Scientist: The target is dihydrodipicolinate reductase from Sulfitobacter, with this sequence: MMRVGMMILLVLPAFQATADGVQWTALDGPAIASALTDTIIDYEDKWQDFRASGRTLYFSGHESWGYWEVRQDRYCSMWPPSDLWTCYDIQQSGKRLRFIDNSGDMTEGVFRVTN

The starting binder is a nanobody, numbered sequentially along its chain: QVQLVESGGGLVQPGGSLRLSCVASGFTSSTFYTIYSGWFRQAPGKEREGLSRINILIDIPTSYSDSVKGRFTISRDNAKNTVYLQMNSLKPEDTAVYYCARLVYSSATGKIYFYWGQGTQVTVSS

Here is the predicted structure of the unmutated complex.
């Protein structure tokens, strides 16, 4: 791990362009795969289990099973009976994730704490 | 050719220690990204049991199954492309074939793949 204590940002000191101090990092394909594989993500009163097999379970009061892949630095999923794949950009801040669709709409989740 | 090779198994008395090694080779494709490495075991007549894993690309703590927590330690030497399992305070119940595994993301296919070693026998008996 490389740590840099330099003040290179002095030329552009005012803004990292993050609203109210929260910094979100865009995940590339390998980072998305690492973040999601064999994890559960909680969304308010719903959750989603991402399995290494490429299956995913979305629970919203009932179970919905789909498929997921990581394509070209995006998370993609397909939910039968539809065979269409929908892809999302992923951003991370600590334990929080953002799923961003093509319209810019965001769904936020958090990594589930497991014991 | 992707390959995982375990070594360091053998016969040991209860209370003894062993150190297993897993050397990886052939994971050199620019589209392969190891996302974690781990150790598993399988005793006769039982299902394969996950023991421990090290996550590679994000900051998630190393995890251990309850059956080995406090006695086994996973570690990694990136320069040697090797993952280790230090096993202390061994019990007869630890007798099994031990396997190392890698979970790999392929950017070429968008999918996750599991790769296994051939296994190394560990026998704990008095």
């Amino acid at each position: 791990m490389m740590r840099v204590g330099m003040m290179i940002l002095l030329v552009l000191p005012a803004f990292q362009a993050t609203a109210d101090g929260v910094q979100w990092t865009a995940l590339d394909g390998p980072a998305i795969a690492s973040a999601l594989t064999d994890t559960i993500i909680d969304y308010e009163d719903k959750w989603q289990d991402f399995r290494a097999s490429g299956r995913t379970l979305y629970f919203s009061g009932h179970e919905s099973w789909g498929y997921w892949e990581v394509r070209q630095d995006r998370y993609c999923s397909m939910w039968p009976p539809s065979d269409l794949w929908t892809c999302y950009d992923i951003q991370q801040s600590g334990k929080r994730l953002r799923f961003i669709d093509n319209s810019g709409d965001m769904t936020e989740g958090v990594f589930r704490v497991t014991n | 050719q992707v390959q995982l090779v375990e070594s360091g198994g053998g016969l040991v008395q209860p209370g003894g220690s062993l150190r297993l090694s897993c050397v990886a080779s052939g994971f050199t494709s620019s589209t392969f990204y190891t996302i974690y490495s781990g150790w598993f075991r399988q005793a006769p007549g039982k299902e394969r049991e996950g023991l421990s894993r090290i996550n590679i690309l994000i900051d998630i703590p190393t995890s251990y199954s309850d059956s080995v927590k406090g006695r086994f330690t996973i570690s990694r030497d990136n320069a040697k492309n090797t993952v280790y399992l230090q096993m202390n305070s061994l019990k007869p119940e630890d007798t099994a074939v031990y396997y190392c595994a890698r979970l790999v993301y392929s950017s070429a296919t968008g999918k996750i793949y599991f790769y296994w070693g051939q296994g190394t026998q560990v026998t704990v008996s008095s």

Colleague: Every structure and binding outcome here comes from computation rather than experiment.

Scientist: In the binder's CDR3, L103 rests against target T37 and A52, while Y105 touches target G29, P30, A33 and V70 and hydrogen-bonds to the V70 backbone. How does L103->W + Y105->F stack up against the start?

Colleague: Roughly level in predicted binding, so the start remains the parent sequence. F105 lacks the hydroxyl that bonded to target V70, and binder G110 loses its bond there too. W103 gains a hydrogen bond to target D38, which, with new bonds to the target's S34 and D38 from other residues, may compensate.

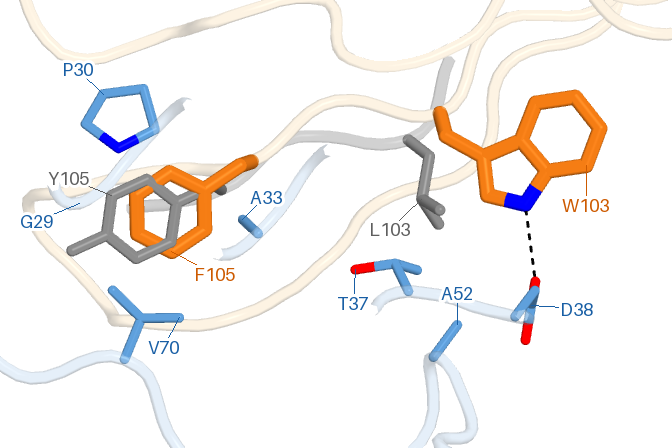
L103->W + Y105->F near target P30, D38 and V70, with old side chains gray, new ones orange and target residues blue. The close-ups each come from a single predicted structure, whose polar contacts are dashed; some don't hold up in repeat predictions, and the text doesn't count them.

Scientist: Binder L57, in CDR2, contacts target P30 and S34, and binder G110 bonds backbone to backbone with target V70. Does L57->D + G110->A bind more tightly than the parent sequence?

Colleague: No, predicted binding is far weaker, and the variant is dropped. The binder shifts, its D57 bonds to target Q92, and its I58 and A110 lose their hold. A charge may suit the proline surface poorly, but either substitution could be responsible.

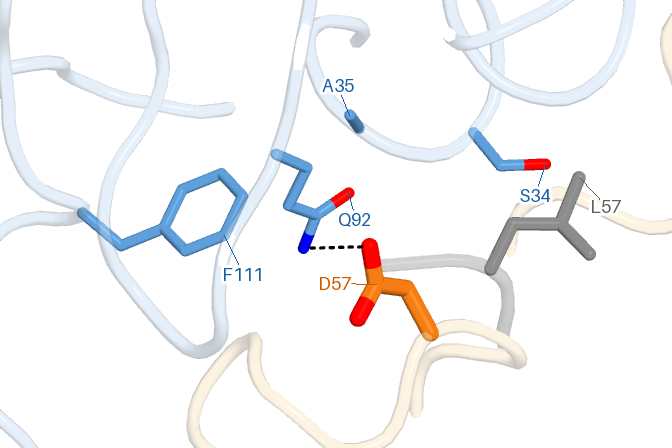
L57->D near target S34, A35 and Q92, with the old binder laid onto the new pose.

Scientist: Binder Y33, in CDR1, lies against target P30. Does Y33->R improve or worsen binding?

Colleague: It worsens predicted binding greatly, so tyrosine stays. The variant cannot be placed reliably on the target. An aromatic face probably suits the proline ring better than a flexible, charged side chain does.

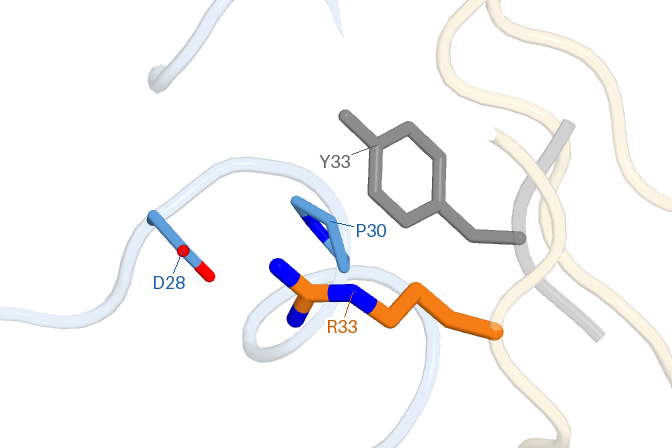
Y33->R beside target D28 and P30.

Scientist: Binder Y36, also in CDR1, has no lasting target contact. Does Y36->K bind more tightly or more loosely?

Colleague: More tightly, as modelled, and it becomes the parent sequence. K36 hydrogen-bonds to target T39 and the T37 backbone, so its long, amine-tipped chain seems to reach oxygens that tyrosine misses. The pose shifts, bringing binder I60 against target F111. Binder R53 trades its salt bridge with target D38 for a bond to that residue's backbone, and binder Y105 loses its bond to target V70.

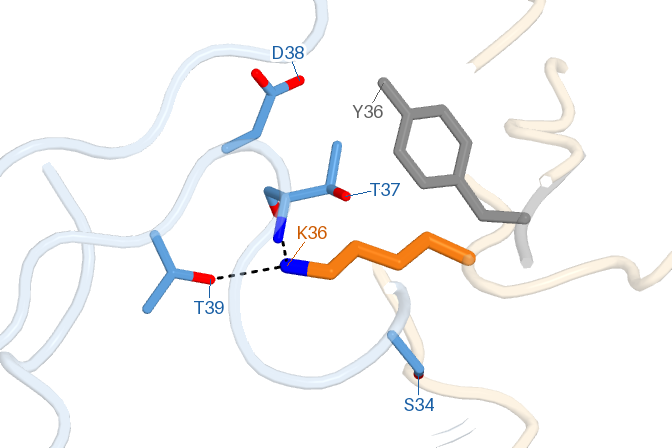
Y36->K with target S34, T37, D38 and T39.

Scientist: Binder D59 grazes target Q92, I60 meets target F111, and I112 sits on target T37 and A52. What do you predict for D59->H + I60->L + I112->Y?

Colleague: Probably much weaker engagement, so the parent sequence stands. No dependable complex emerges. Tyrosine may be too bulky at 112, but its effect cannot be separated from the CDR2 substitutions.

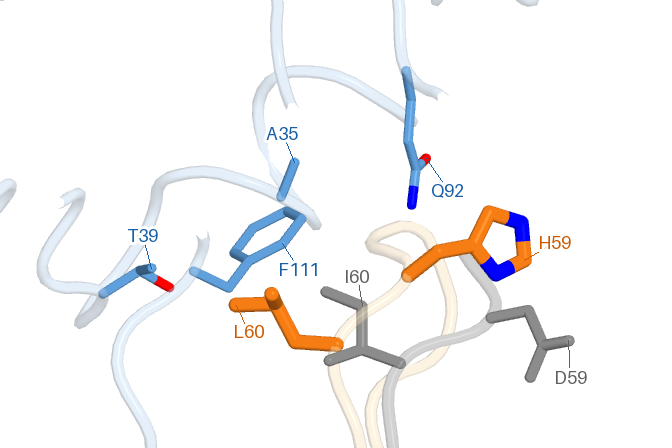
D59->H + I60->L near target Q92 and F111, with the variant laid onto the earlier pose.

Scientist: Binder Y105 covers target P30, A33 and V70, and binder G110 now only brushes that valine. Is binding increased, decreased or unchanged by Y105->R + G110->T?

Colleague: Sharply decreased in the prediction, and neither substitution is kept. The binder's placement is uncertain. Putting a charge on that nonpolar patch is a plausible cost, as is replacing flexible glycine with branched threonine.

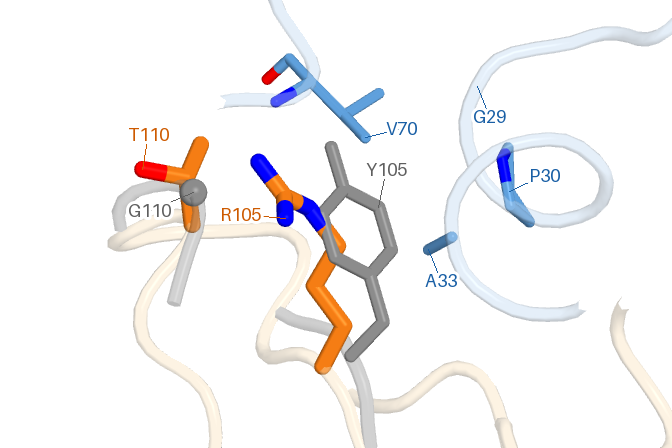
Y105->R + G110->T near target P30, A33 and V70, overlaid on the earlier pose.

Scientist: Binder I35 touches target A33, S34 and T37, and its backbone bonds to S34. Binder P61 touches target K95. How does I35->V + P61->I compare with the parent sequence?

Colleague: Behind it in predicted binding, so it is set aside. The shorter V35 keeps its backbone bond but misses target T37, I61 makes no stable contact, and binder K36 loses target T39. These losses apparently outweigh the restored bonds from binder Y105 and G110 to target V70, though neither substitution can be blamed alone.

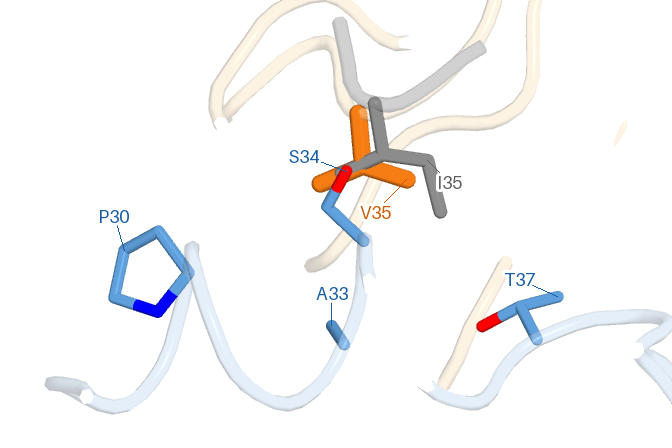
I35->V among target P30, A33, S34 and T37.

Scientist: Binder Y33 contacts target P30, K36 bonds to target T37 and T39, and I112 contacts target T37 and A52. Does Y33->R + K36->Y + I112->A bind more tightly?

Colleague: No, it is expected to bind far more weakly and is discarded. There is no trustworthy pose to inspect. It repeats the unfavorable arginine at 33 and undoes the favorable lysine, so the cost of alanine itself is unknown.

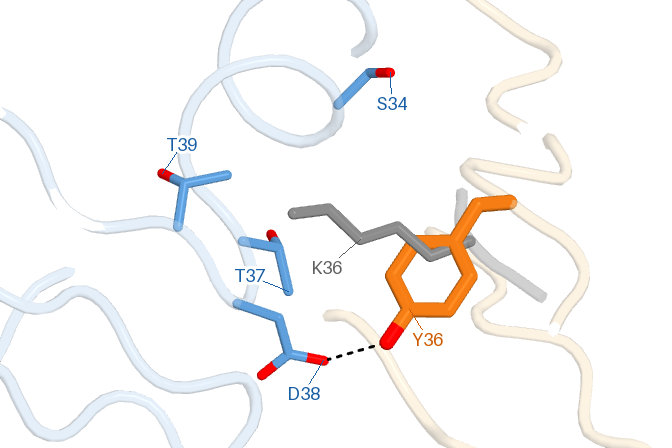
K36->Y beside target S34, T37, D38 and T39.

Scientist: Binder I35 lies on target A33, S34 and T37, R53 bonds to the target's D38 backbone, and Y105 covers target P30, A33 and V70. Does I35->R + R53->T + Y105->Q improve or worsen binding?

Colleague: It worsens computed binding severely, leaving the parent sequence in place. No clear binding arrangement appears. Two packing residues become charged or polar, and threonine may be too short to reach target D38; any of these could contribute.

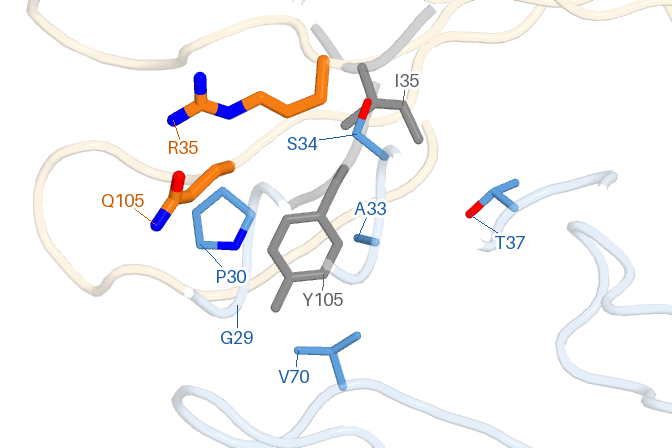
I35->R + Y105->Q with target P30, A33, S34 and V70.

Scientist: Binder Y33 and L57 share target P30, while binder I35 and L57 share target S34. Does Y33->L + I35->V + L57->D bind more tightly or more loosely?

Colleague: Far more loosely, by prediction, and it is not carried forward. Its position on the target is unresolved. Removing a ring and adding a carboxylate may strip the nonpolar cover from target P30.

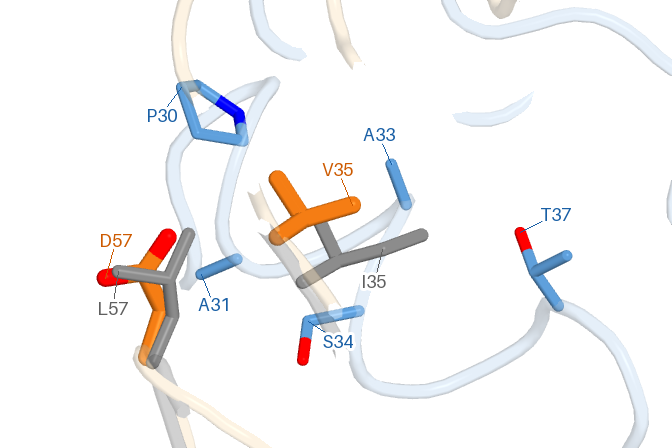
I35->V + L57->D near target P30, A31, A33 and S34.

Scientist: Binder T34 has no regular target contact, I35 meets target A33, S34 and T37, and G110 skims target V70. What should T34->V + I35->V + G110->S do to engagement?

Colleague: Stronger engagement is predicted, making this the parent sequence. S110 lies against target E69 and hydrogen-bonds to the target's V70 backbone, where binder Y105 also regains its bond. V34 stays out of contact, and V35 again misses target T37. A small hydroxyl securing the strand is the likeliest explanation, although no variant isolates it.

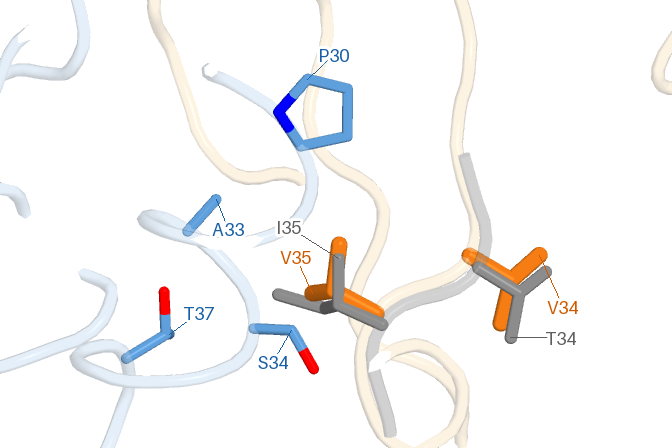
T34->V + I35->V near target P30, A33, S34 and T37.

Scientist: Binder F32 makes no persistent contact, and L57 touches target P30 and S34. How would you classify the effect of F32->L + L57->F on binding?

Colleague: Increased, as computed, and both substitutions join the parent sequence. F57 covers target P30 and A31, while L32 remains off the interface. Binder V35 reaches target P30, and binder K36 and I56 gain hydrogen bonds with target S34. Some contacts go, including the bond from K36 to target T39. The ring probably fits the start of the helix well, though L32 could help indirectly.

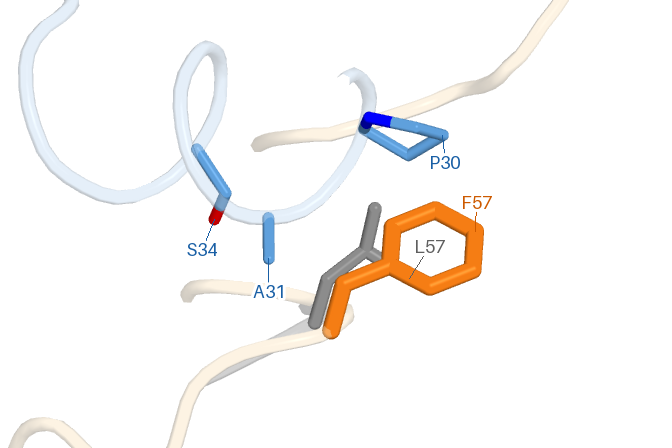
L57->F beside target P30, A31 and S34.

Scientist: Binder K36 now leans on target T37 and bonds to the target backbone at S34 and T37. How does K36->G stack up?

Colleague: Behind the parent sequence in modelled binding, so lysine stays. G36 makes no stable contact. Binder R53 leaves target D38 to bond with those same backbone positions, which apparently does not make up for the missing side chain.

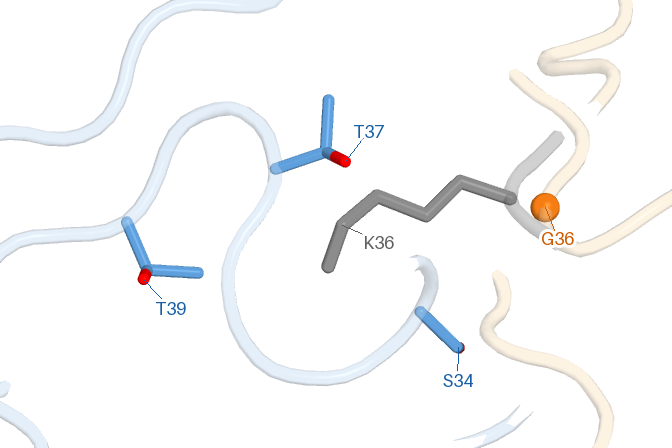
K36->G with target S34, T37 and T39.

Scientist: Binder S110 touches target E69 and R71 and bonds to target V70 through both backbone and hydroxyl. Binder I112 rests on target T37 and A52. Does S110->F + I112->F bind more tightly?

Colleague: No, predicted binding is weaker, and the parent sequence is retained. F110 still touches target E69 and R71 but loses the hydrogen bonds, while F112 adds target A33 and W68. Binder Y105 slips off target G29 and P30, and binder K111 loses its salt bridge with target E69. The extra packing seems not to repay the disruption.

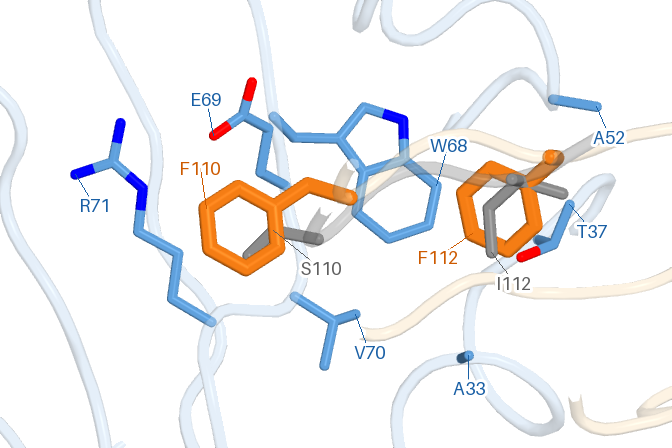
S110->F + I112->F among target A52, W68, E69, V70 and R71.

Scientist: Binder V35 contacts target P30, A33 and S34, F57 covers target P30 and A31, and Y105 spans from that helix to target V70. Does V35->I + F57->N + Y105->R improve or worsen binding?

Colleague: It greatly worsens expected binding and is dropped. No credible pose results. Isoleucine at 35 is accommodated in earlier parent sequences, so losing both aromatic rings is the more likely cause.

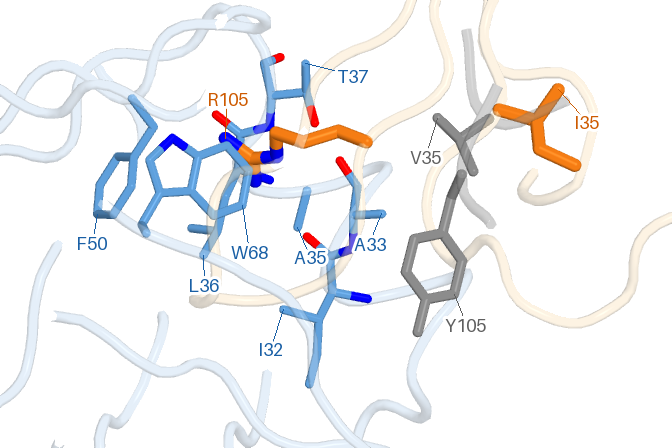
V35->I + Y105->R near target A33, T37 and W68, superimposed on the earlier pose.

Scientist: Which design comes out best overall?

Colleague: The one carrying F32->L + T34->V + I35->V + Y36->K + L57->F + G110->S. It is predicted to bind far better than the start, with a confidently modelled interface: QVQLVESGGGLVQPGGSLRLSCVASGFTSSTLYVVKSGWFRQAPGKEREGLSRINIFIDIPTSYSDSVKGRFTISRDNAKNTVYLQMNSLKPEDTAVYYCARLVYSSATSKIYFYWGQGTQVTVSS

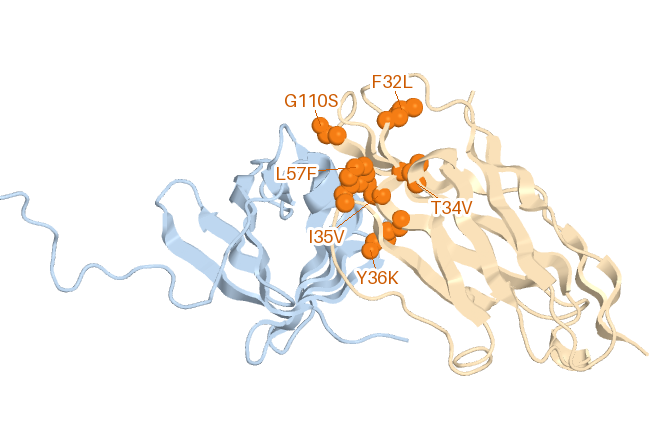
The whole final complex, with the target pale blue, the binder pale orange and side chains that differ from the start as orange spheres.

Scientist: What does this target want from a binder?

Colleague: The predictions favor nonpolar cover for the target helix around P30, A33 and S34, supplied by the binder's aromatic Y33, F57 and Y105 and a compact valine or isoleucine at 35. Aliphatic binder residues extend that surface, with I58 on target A35, I60 on target F111, and L103 and I112 on target T37.

They also favor hydrogen-bond donors facing the target's backbone: long binder K36 and R53 for target S34, T37 and D38, and the hydroxyls of binder Y105 and S110 for target V70. Nearby, binder K111 pairs with target E69. The evidence is cleanest for binder Y33 and K36, which single substitutions isolate.

They disfavor arginine at binder position 33 and losing the lysine at 36. Charged or small polar residues at 57 and 105, and bulky rings at 110 and 112, also look worth avoiding, though those substitutions appear only in combination with others.